Editing a minibinder against an acetyltransferase

The target is an acetyltransferase from Rhodospirillales bacterium TMPK1.

Target sequence: MGHVGVALAKAPRMRKKSAGRTTREAPMVIREARSDDARSLAELVTQLEHPATPAEIQQRLAVLPLGSVLVAETDTEIVGCLTLHVTPVLHRAGPVGRITMLIVREDMRGQGIGQALVEAAKQRFKLRGCVLAEVTSNLRLKPAHAFYERLGFRKTSWRFGKQLDA

Starting binder: MPYDIDLSALSDEQARHLNDELVDAAEVLNRAARRGSRRAARALERVIEQYEKLRREVGIVVQ

The two are predicted to dock like this:
């Protein structure tokens, strides 16, 4: 289960060594996931109570559409991940973009990483002509609801799930 | 659109600018393609392809 931060933490610069400030203030980069990210991604998804091996993640990456897995990287570490898909639908003038997962490394929350990932997803939705952006949020995690509401999402429907594989 | 440009040589600012231009072009082309322009649909495919190449080769720096 992923938590998202909402703001970049800012601190005044100090000595380069003392803060790890160059490291902590290193630019955050949003990019597409690559196959060699699989170990880091496996560590992230373990936070969701769905542990996976790097080999399993690598296999899943290989079958997901290009551009559907975004990572946030700082100082060469993967600190967050977002997955998305774009689906044509019959009843709208254009396709629907859906954020299917957003996770920020637990020790890096509250630093704007989730917001940066969502913004990158929105650009992909615009690129693909989406007329609606959707996300599923765990109803028991009210801070996640506030995060998405601040970003302009509204609660509009219930999600019903049914396990198909016992 | 850059055809033979080495995308990895772009500065962070140049990459952000190109990213934004490709997204803006896609928005215009999406509207035209929805109205039935096949020429816009083909151009849109090329814009998407260039965007995907940019994003695979160059991350976007966020501050």
């Amino acid at each position: 289960m992923g938590h998202v931060g909402v703001a970049l933490a800012k601190a005044p610069r100090m000595r380069k060594k003392s803060a790890g400030r160059t490291t902590r203030e290193a630019p955050m980069v949003i990019r597409e996931a690559r196959s060699d990210d699989a170990r880091s991604l496996a560590e992230l998804v373990t936070q969701l109570e769905h542990p996976a091996t790097p080999a399993e993640i690598q296999q899943r990456l290989a079958v997901l559409p290009l551009g559907s897995v975004l990572v946030a990287e700082t100082d060469t570490e993967i600190v967050g991940c977002l997955t998305l898909h774009v689906t044509p639908v019959l009843h709208r003038a254009g396709p629907v973009g859906r954020i299917t997962m957003l996770i920020v490394r637990e020790d890096m929350r509250g630093q704007g990483i989730g917001q940066a990932l969502v913004e990158a997803a929105k650009q992909r939705f615009k690129l693909r002509g989406c007329v609606l952006a959707e996300v599923t949020s765990n109803l028991r995690l009210k801070p996640a609801h506030a995060f998405y509401e601040r970003l302009g999402f509204r609660k509009t429907s219930w999600r019903f799930g049914k396990q198909l594989d016992a | 659109m850059p055809y033979d440009i080495d995308l990895s040589a772009l500065s962070d600012e140049q990459a952000r600018h190109l990213n934004d231009e490709l997204v803006d072009a896609a928005e215009v082309l999406n509207r035209a393609a929805r109205r039935g322009s096949r020429r816009a649909a083909r151009a849109l495919e090329r814009v998407i392809e260039q965007y995907e190449k940019l994003r695979r080769e160059v991350g976007i720096v966020v501050q």

All structures and binding outcomes here are computed from models, not measured.

1. Problem: How does the binder fare with E27Q/R34H/R56M? Solution: Predicted affinity is lower than for the starting design, the first baseline. In helix 1, Q27 keeps the packing on target K126, but H34 loses arginine's hydrogen bond to the target's G129 backbone. In helix 2, M56 gains packing on target E32 and L66 and a backbone hydrogen bond to target R34. The lost bond may outweigh these additions.

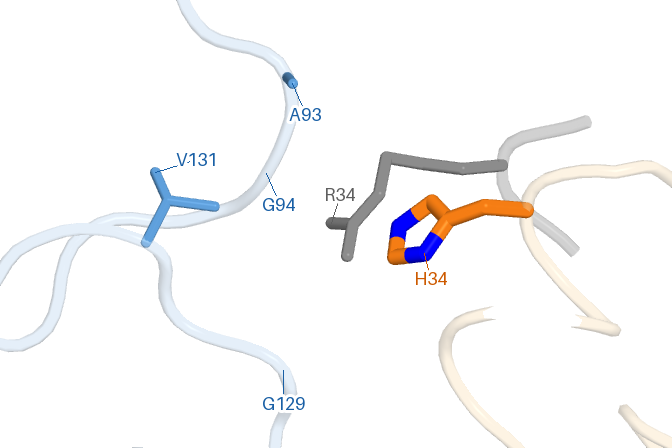
R34H near target A93 and G129, with the old side chain gray, the new one orange and target residues blue. Dashes in these pictures mark polar contacts in a single prediction; a bond that most other predictions lack is treated as absent in the text.

2. Problem: What does R56P do in helix 2? Solution: It brings a large predicted loss, with no reliable binding pose. Binder R56 only grazes target E32 and L66, so proline probably does its harm by disrupting the helix.

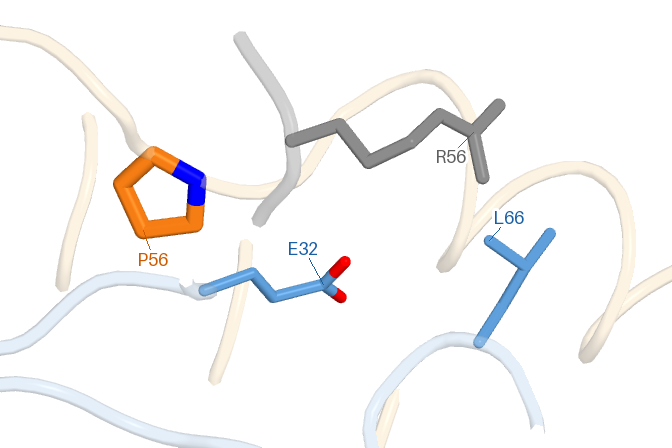
R56P laid onto the earlier pose, near target E32 and L66.

3. Problem: How does D20L/I48W/I60E compare? Solution: It comes out far behind in the prediction, without a dependable pose. In the baseline, D20 brushes target Q123, I48 packs against target L127 and R128, and loop residue I60 pairs backbones with target I30. Bulk at 48 or charge at 60 could be responsible.

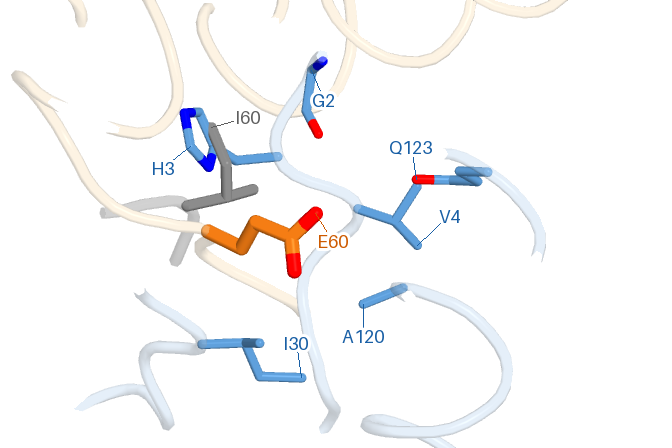
I60E with target residues including I30, A120 and Q123.

4. Problem: What follows from A15L/V61P? Solution: A predicted gain makes this mutant the baseline. Position 15 in helix 1 has no consistent target contact either way, loop position 61 still grazes target P27, M28 and V29, and binder E52 loses its salt bridge to target R128. The contacts do not explain the gain; leucine might stabilize the helix, or proline stiffen the loop.

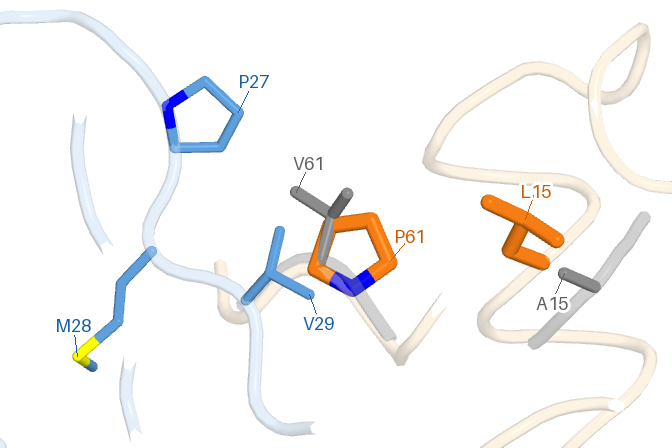
V61P and A15L, with target P27, M28 and V29.

5. Problem: What happens with A26S/P61A? Solution: Predicted affinity is much lower. The pose shifts: S26 still rests on target L127, but A61 now packs and pairs backbones with target A7. Binder N19 loses its hydrogen bond to target Q123, and binder V23 leaves target Q123 and K126. New contacts elsewhere, including with target K10, apparently cannot compensate.

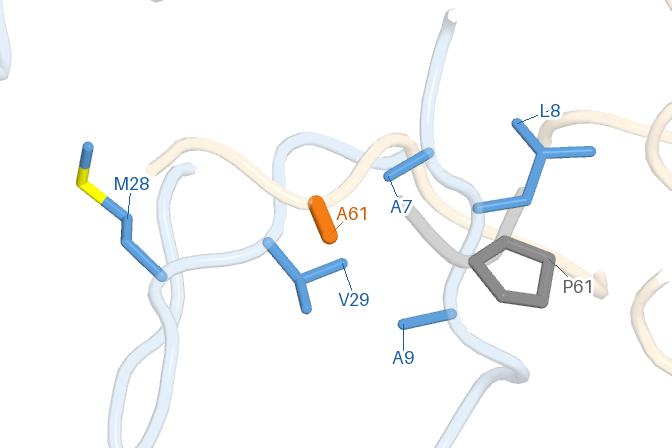
P61A near target A7, M28 and V29, with the old binder laid onto the new pose.

6. Problem: How does N30Y/L44R fare? Solution: The predicted loss is large. Binder N30 hydrogen-bonds to the backbone of target K126 and L127 and packs on G129, whereas Y30 holds no lasting contact. Binder R34 also loses its bond to target G129. R44 in helix 2 goes from grazing target L127 to bonding with its backbone, seemingly too little to replace helix 1's hold.

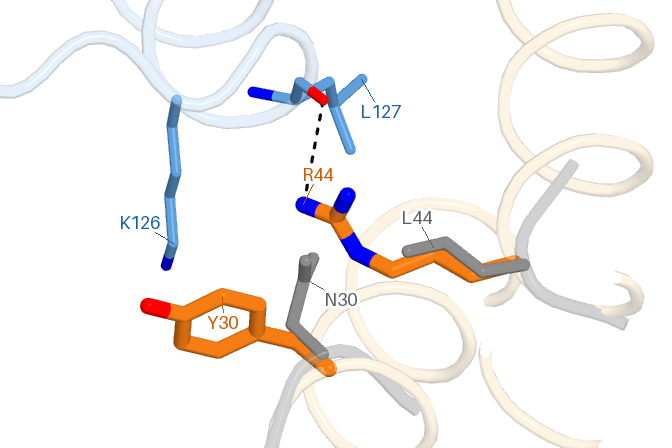
N30Y and L44R near target K126 and L127, with the old binder laid onto the new pose.

7. Problem: What does L44N/E52R do? Solution: This mutant falls far behind in the prediction, and its placement is uncertain. Binder L44 only skims target L127, but E52 forms a salt bridge with target R124. Reversing that charge would plausibly turn attraction into repulsion, though L44N may contribute.

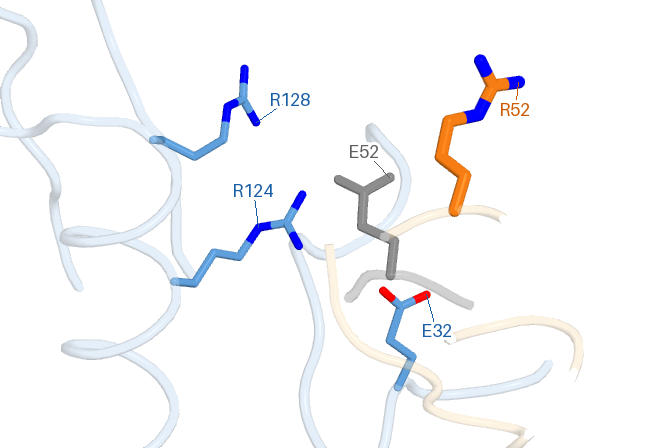
E52R laid onto the earlier pose, near target E32, R124 and R128.

8. Problem: How does N30F/E57M/P61A compare? Solution: Predicted affinity is far lower, and no convincing pose emerges. Phenylalanine's ring cannot donate the hydrogen bonds that binder N30 makes to the target backbone. E57 only grazes target R34, while P61A removes the loop's proline, so several causes are possible.

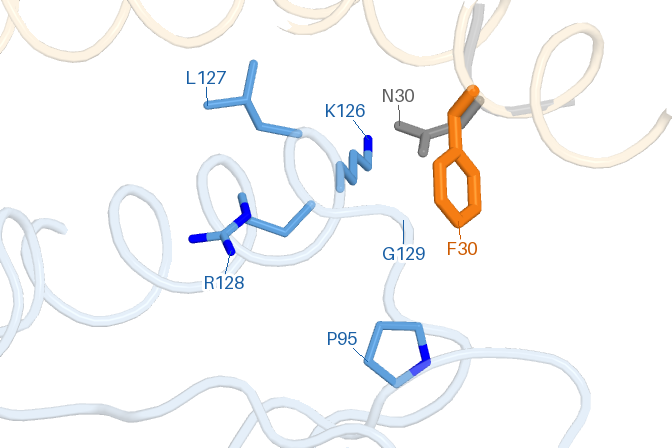
N30F laid onto the earlier pose, near target K126, L127, R128 and G129.

9. Problem: What follows from L22P/P61G? Solution: The result is a large predicted loss, with no trustworthy pose. Binder L22 lightly touches target L127, and P61 skims the target's P27 to V29. Proline may break helix 1, and glycine may loosen the loop.

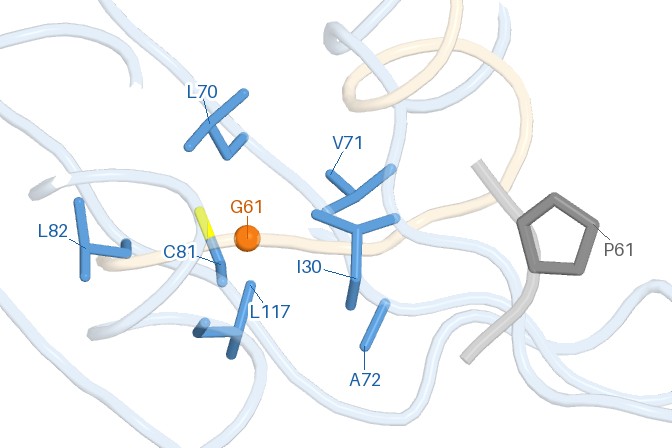
P61G laid onto the earlier pose, with target residues including I30, L70 and V71.

10. Problem: What happens with R56D? Solution: It lands far behind in the prediction. Binder R56 only brushes target E32 and R34, whereas D56 presses a negative charge against the acidic E32. Repulsion is a likely cause, perhaps compounded by aspartate's poor fit in helices.

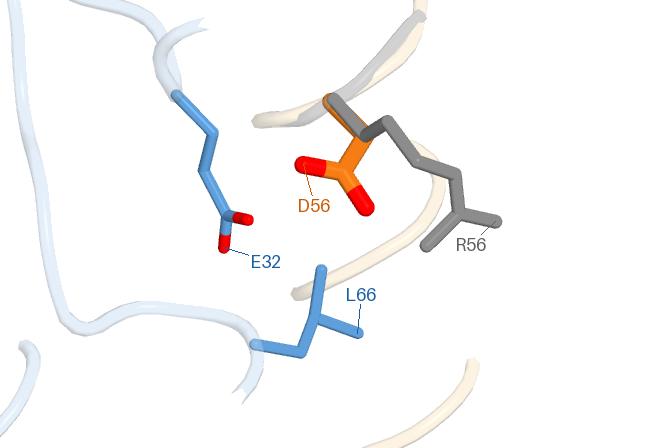
R56D near target E32 and L66.

11. Problem: How does L22Y/R55L/G59D fare? Solution: Predicted affinity is much lower. Y22 grazes target L127 as leucine did. In helix 2, R55 hydrogen-bonds to target I30, E32 and Q123, but L55 merely brushes target R124. Loop residue D59 packs on target V29 and R31, close to the like-charged E73. The pose shifts and binder E52 loses its salt bridge to target R124; lost bonds and repulsion may both matter.

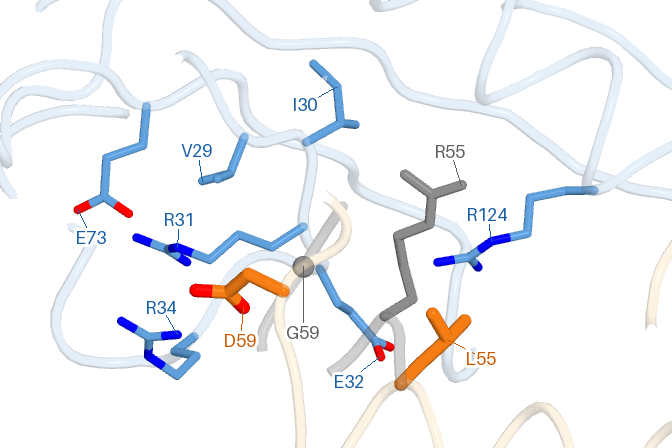
R55L and G59D near target V29, I30, R31, E32, E73 and R124.

12. Problem: What does A26I/R34I/Y51D do? Solution: A large predicted loss follows, without a credible pose. Binder A26 and Y51 both pack on target L127, so isoleucine may crowd this leucine while aspartate offers charge in place of a hydrophobic ring. I34 also cannot reproduce arginine's hydrogen bond to target G129.

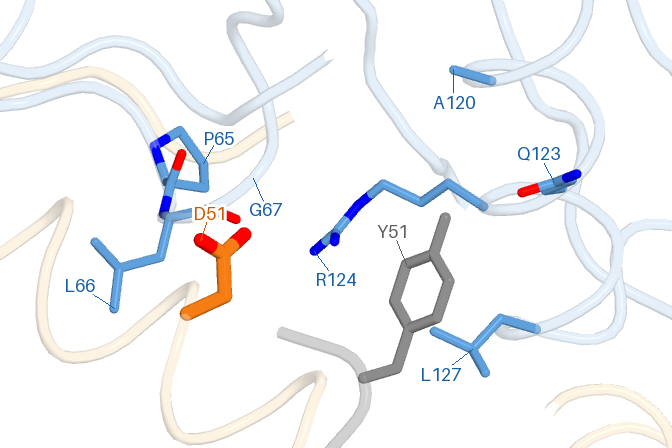
Y51D laid onto the earlier pose, near target Q123, R124 and L127.

13. Problem: How does R55Y compare? Solution: It comes out ahead in the prediction and becomes the baseline. Y55 gives up arginine's hydrogen bonds to target I30 and Q123, keeps the backbone pairing with target E32, and packs on target I30 and R31. A broad ring seems to suit this strand, and it removes a positive charge near target R124.

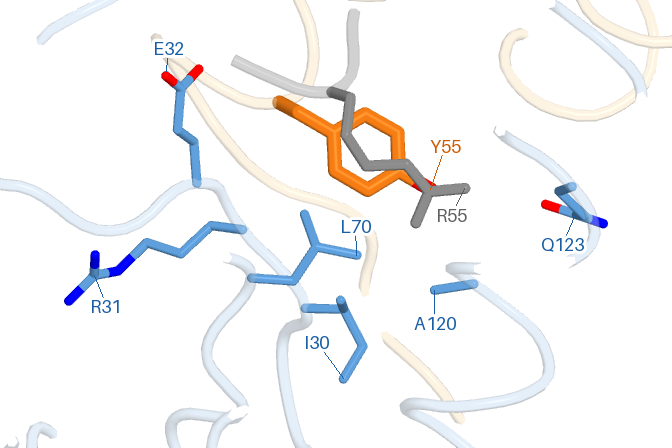
R55Y near target I30, R31, E32 and Q123.

14. Problem: What follows from D12N/Y55E/E57K? Solution: Predicted affinity is far lower. Position 12 still grazes target P27, and 57 has no regular contact either way. E55 gains a salt bridge to target R124 and still touches R31, but loses the packing on target I30 and backbone pairing with E32. The ring's fit may matter more than an added charge pair.

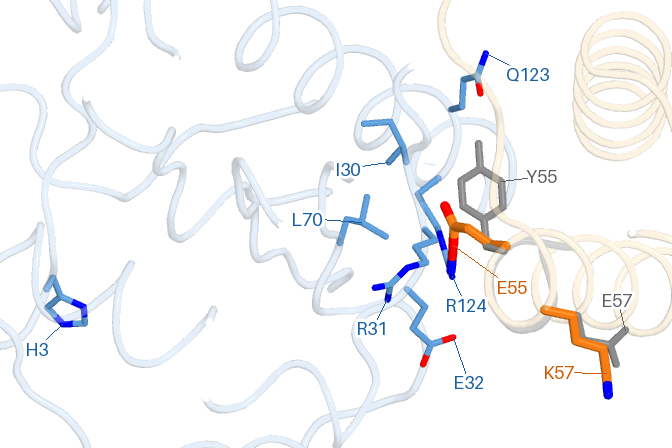
Y55E and E57K, with target I30, R31, E32 and R124.

15. Problem: What happens with Y51P/R56L? Solution: The mutant shows a large predicted loss and cannot be placed reliably. Binder Y51 lies against target R124 and L127, while R56 only skims target E32. Proline at 51 removes that packing ring and probably distorts helix 2, though its effect is not isolated.

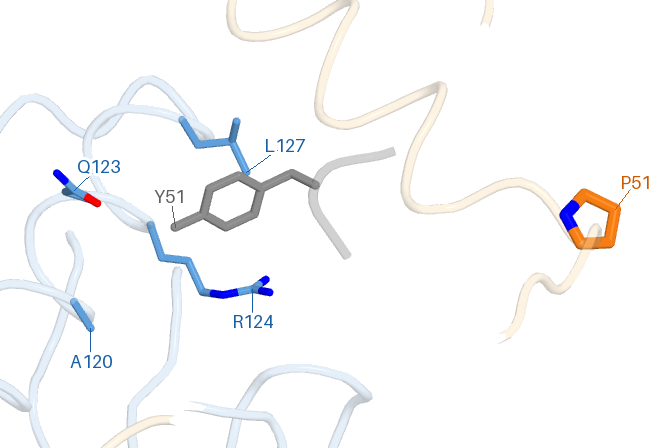
Y51P laid onto the earlier pose, near target R124 and L127.

16. Problem: How does E27S/N30R/I60L fare? Solution: Predicted affinity is higher, and all three edits enter the baseline. S27 lets go of target K126, and L60 keeps the backbone pairing with target I30. R30 retains the hydrogen bond to target L127 and packing on G129, and adds packing on R128. Binder V23 gains target L127 and Y51 bonds to target R124's backbone, while binder N19 and R34 lose their hydrogen bonds. Arginine may suit the exposed carbonyls at this target helix's end, but no edit earns sole credit.

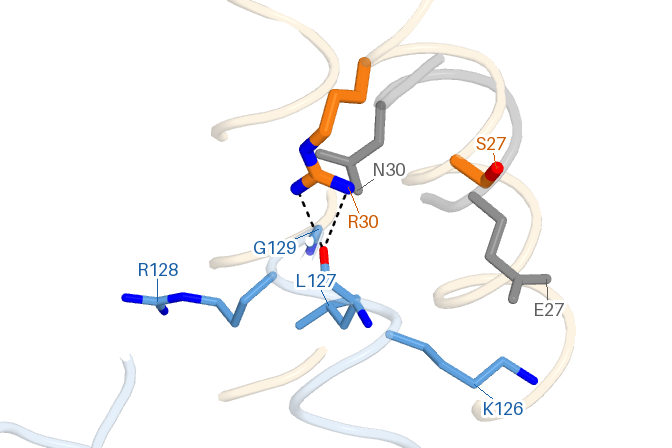
N30R and E27S near target K126, L127, R128 and G129.

17. Problem: What does V47A do in helix 2? Solution: It ends up far behind in the prediction, with no dependable pose. Binder V47 only grazes target L127, so contacts explain little. Valine may help hold the binder's helices together.

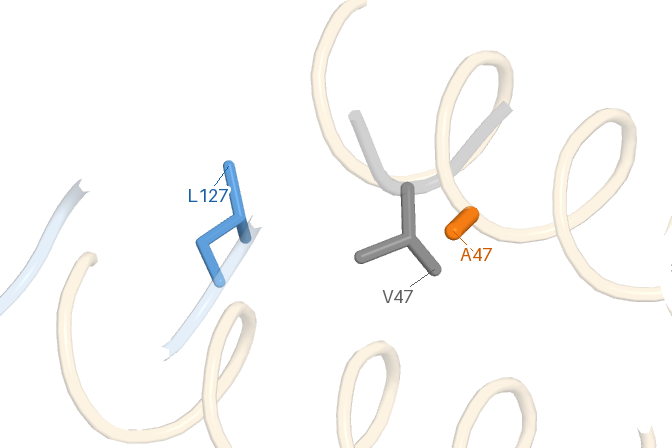
V47A laid onto the earlier pose, near target L127.

The best design is mutant 16, which carries A15L/E27S/N30R/R55Y/I60L/V61P and comes out far ahead of the start in the prediction.

Final binder: MPYDIDLSALSDEQLRHLNDELVDAASVLRRAARRGSRRAARALERVIEQYEKLYREVGLPVQ

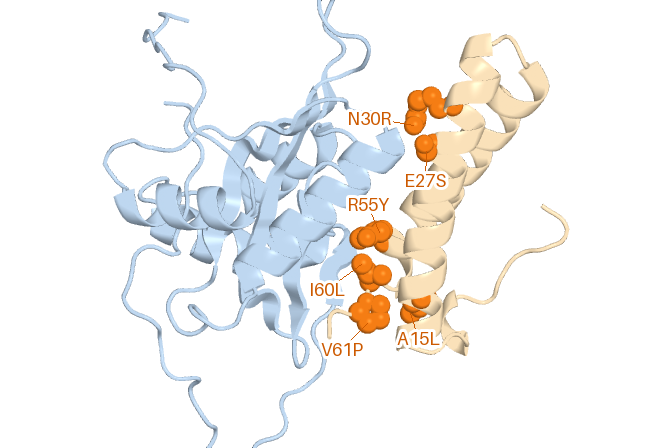
The final complex, with the target pale blue, the binder pale orange and side chains that differ from the start as orange spheres.

The predictions favor a binder that surrounds target L127 with nonpolar surface from V23, a small A26, I48 and the ring of Y51. They favor a hydrogen-bond donor such as arginine at binder position 30, facing the end of that target helix, and an acid at 52 beside target R124 and R128. Along the target's M28 to E32, they favor tyrosine at binder position 55 and hydrophobic L60 and V62, all pairing backbones with the target, with proline at 61.

The predictions disfavor proline or aspartate at binder position 56 and alanine at 47. With less certainty, because the edits came in groups, they also argue against other helical prolines, aromatic rings at 30, a positive charge at 52, leucine or glutamate at 55, and alanine or glycine at 61.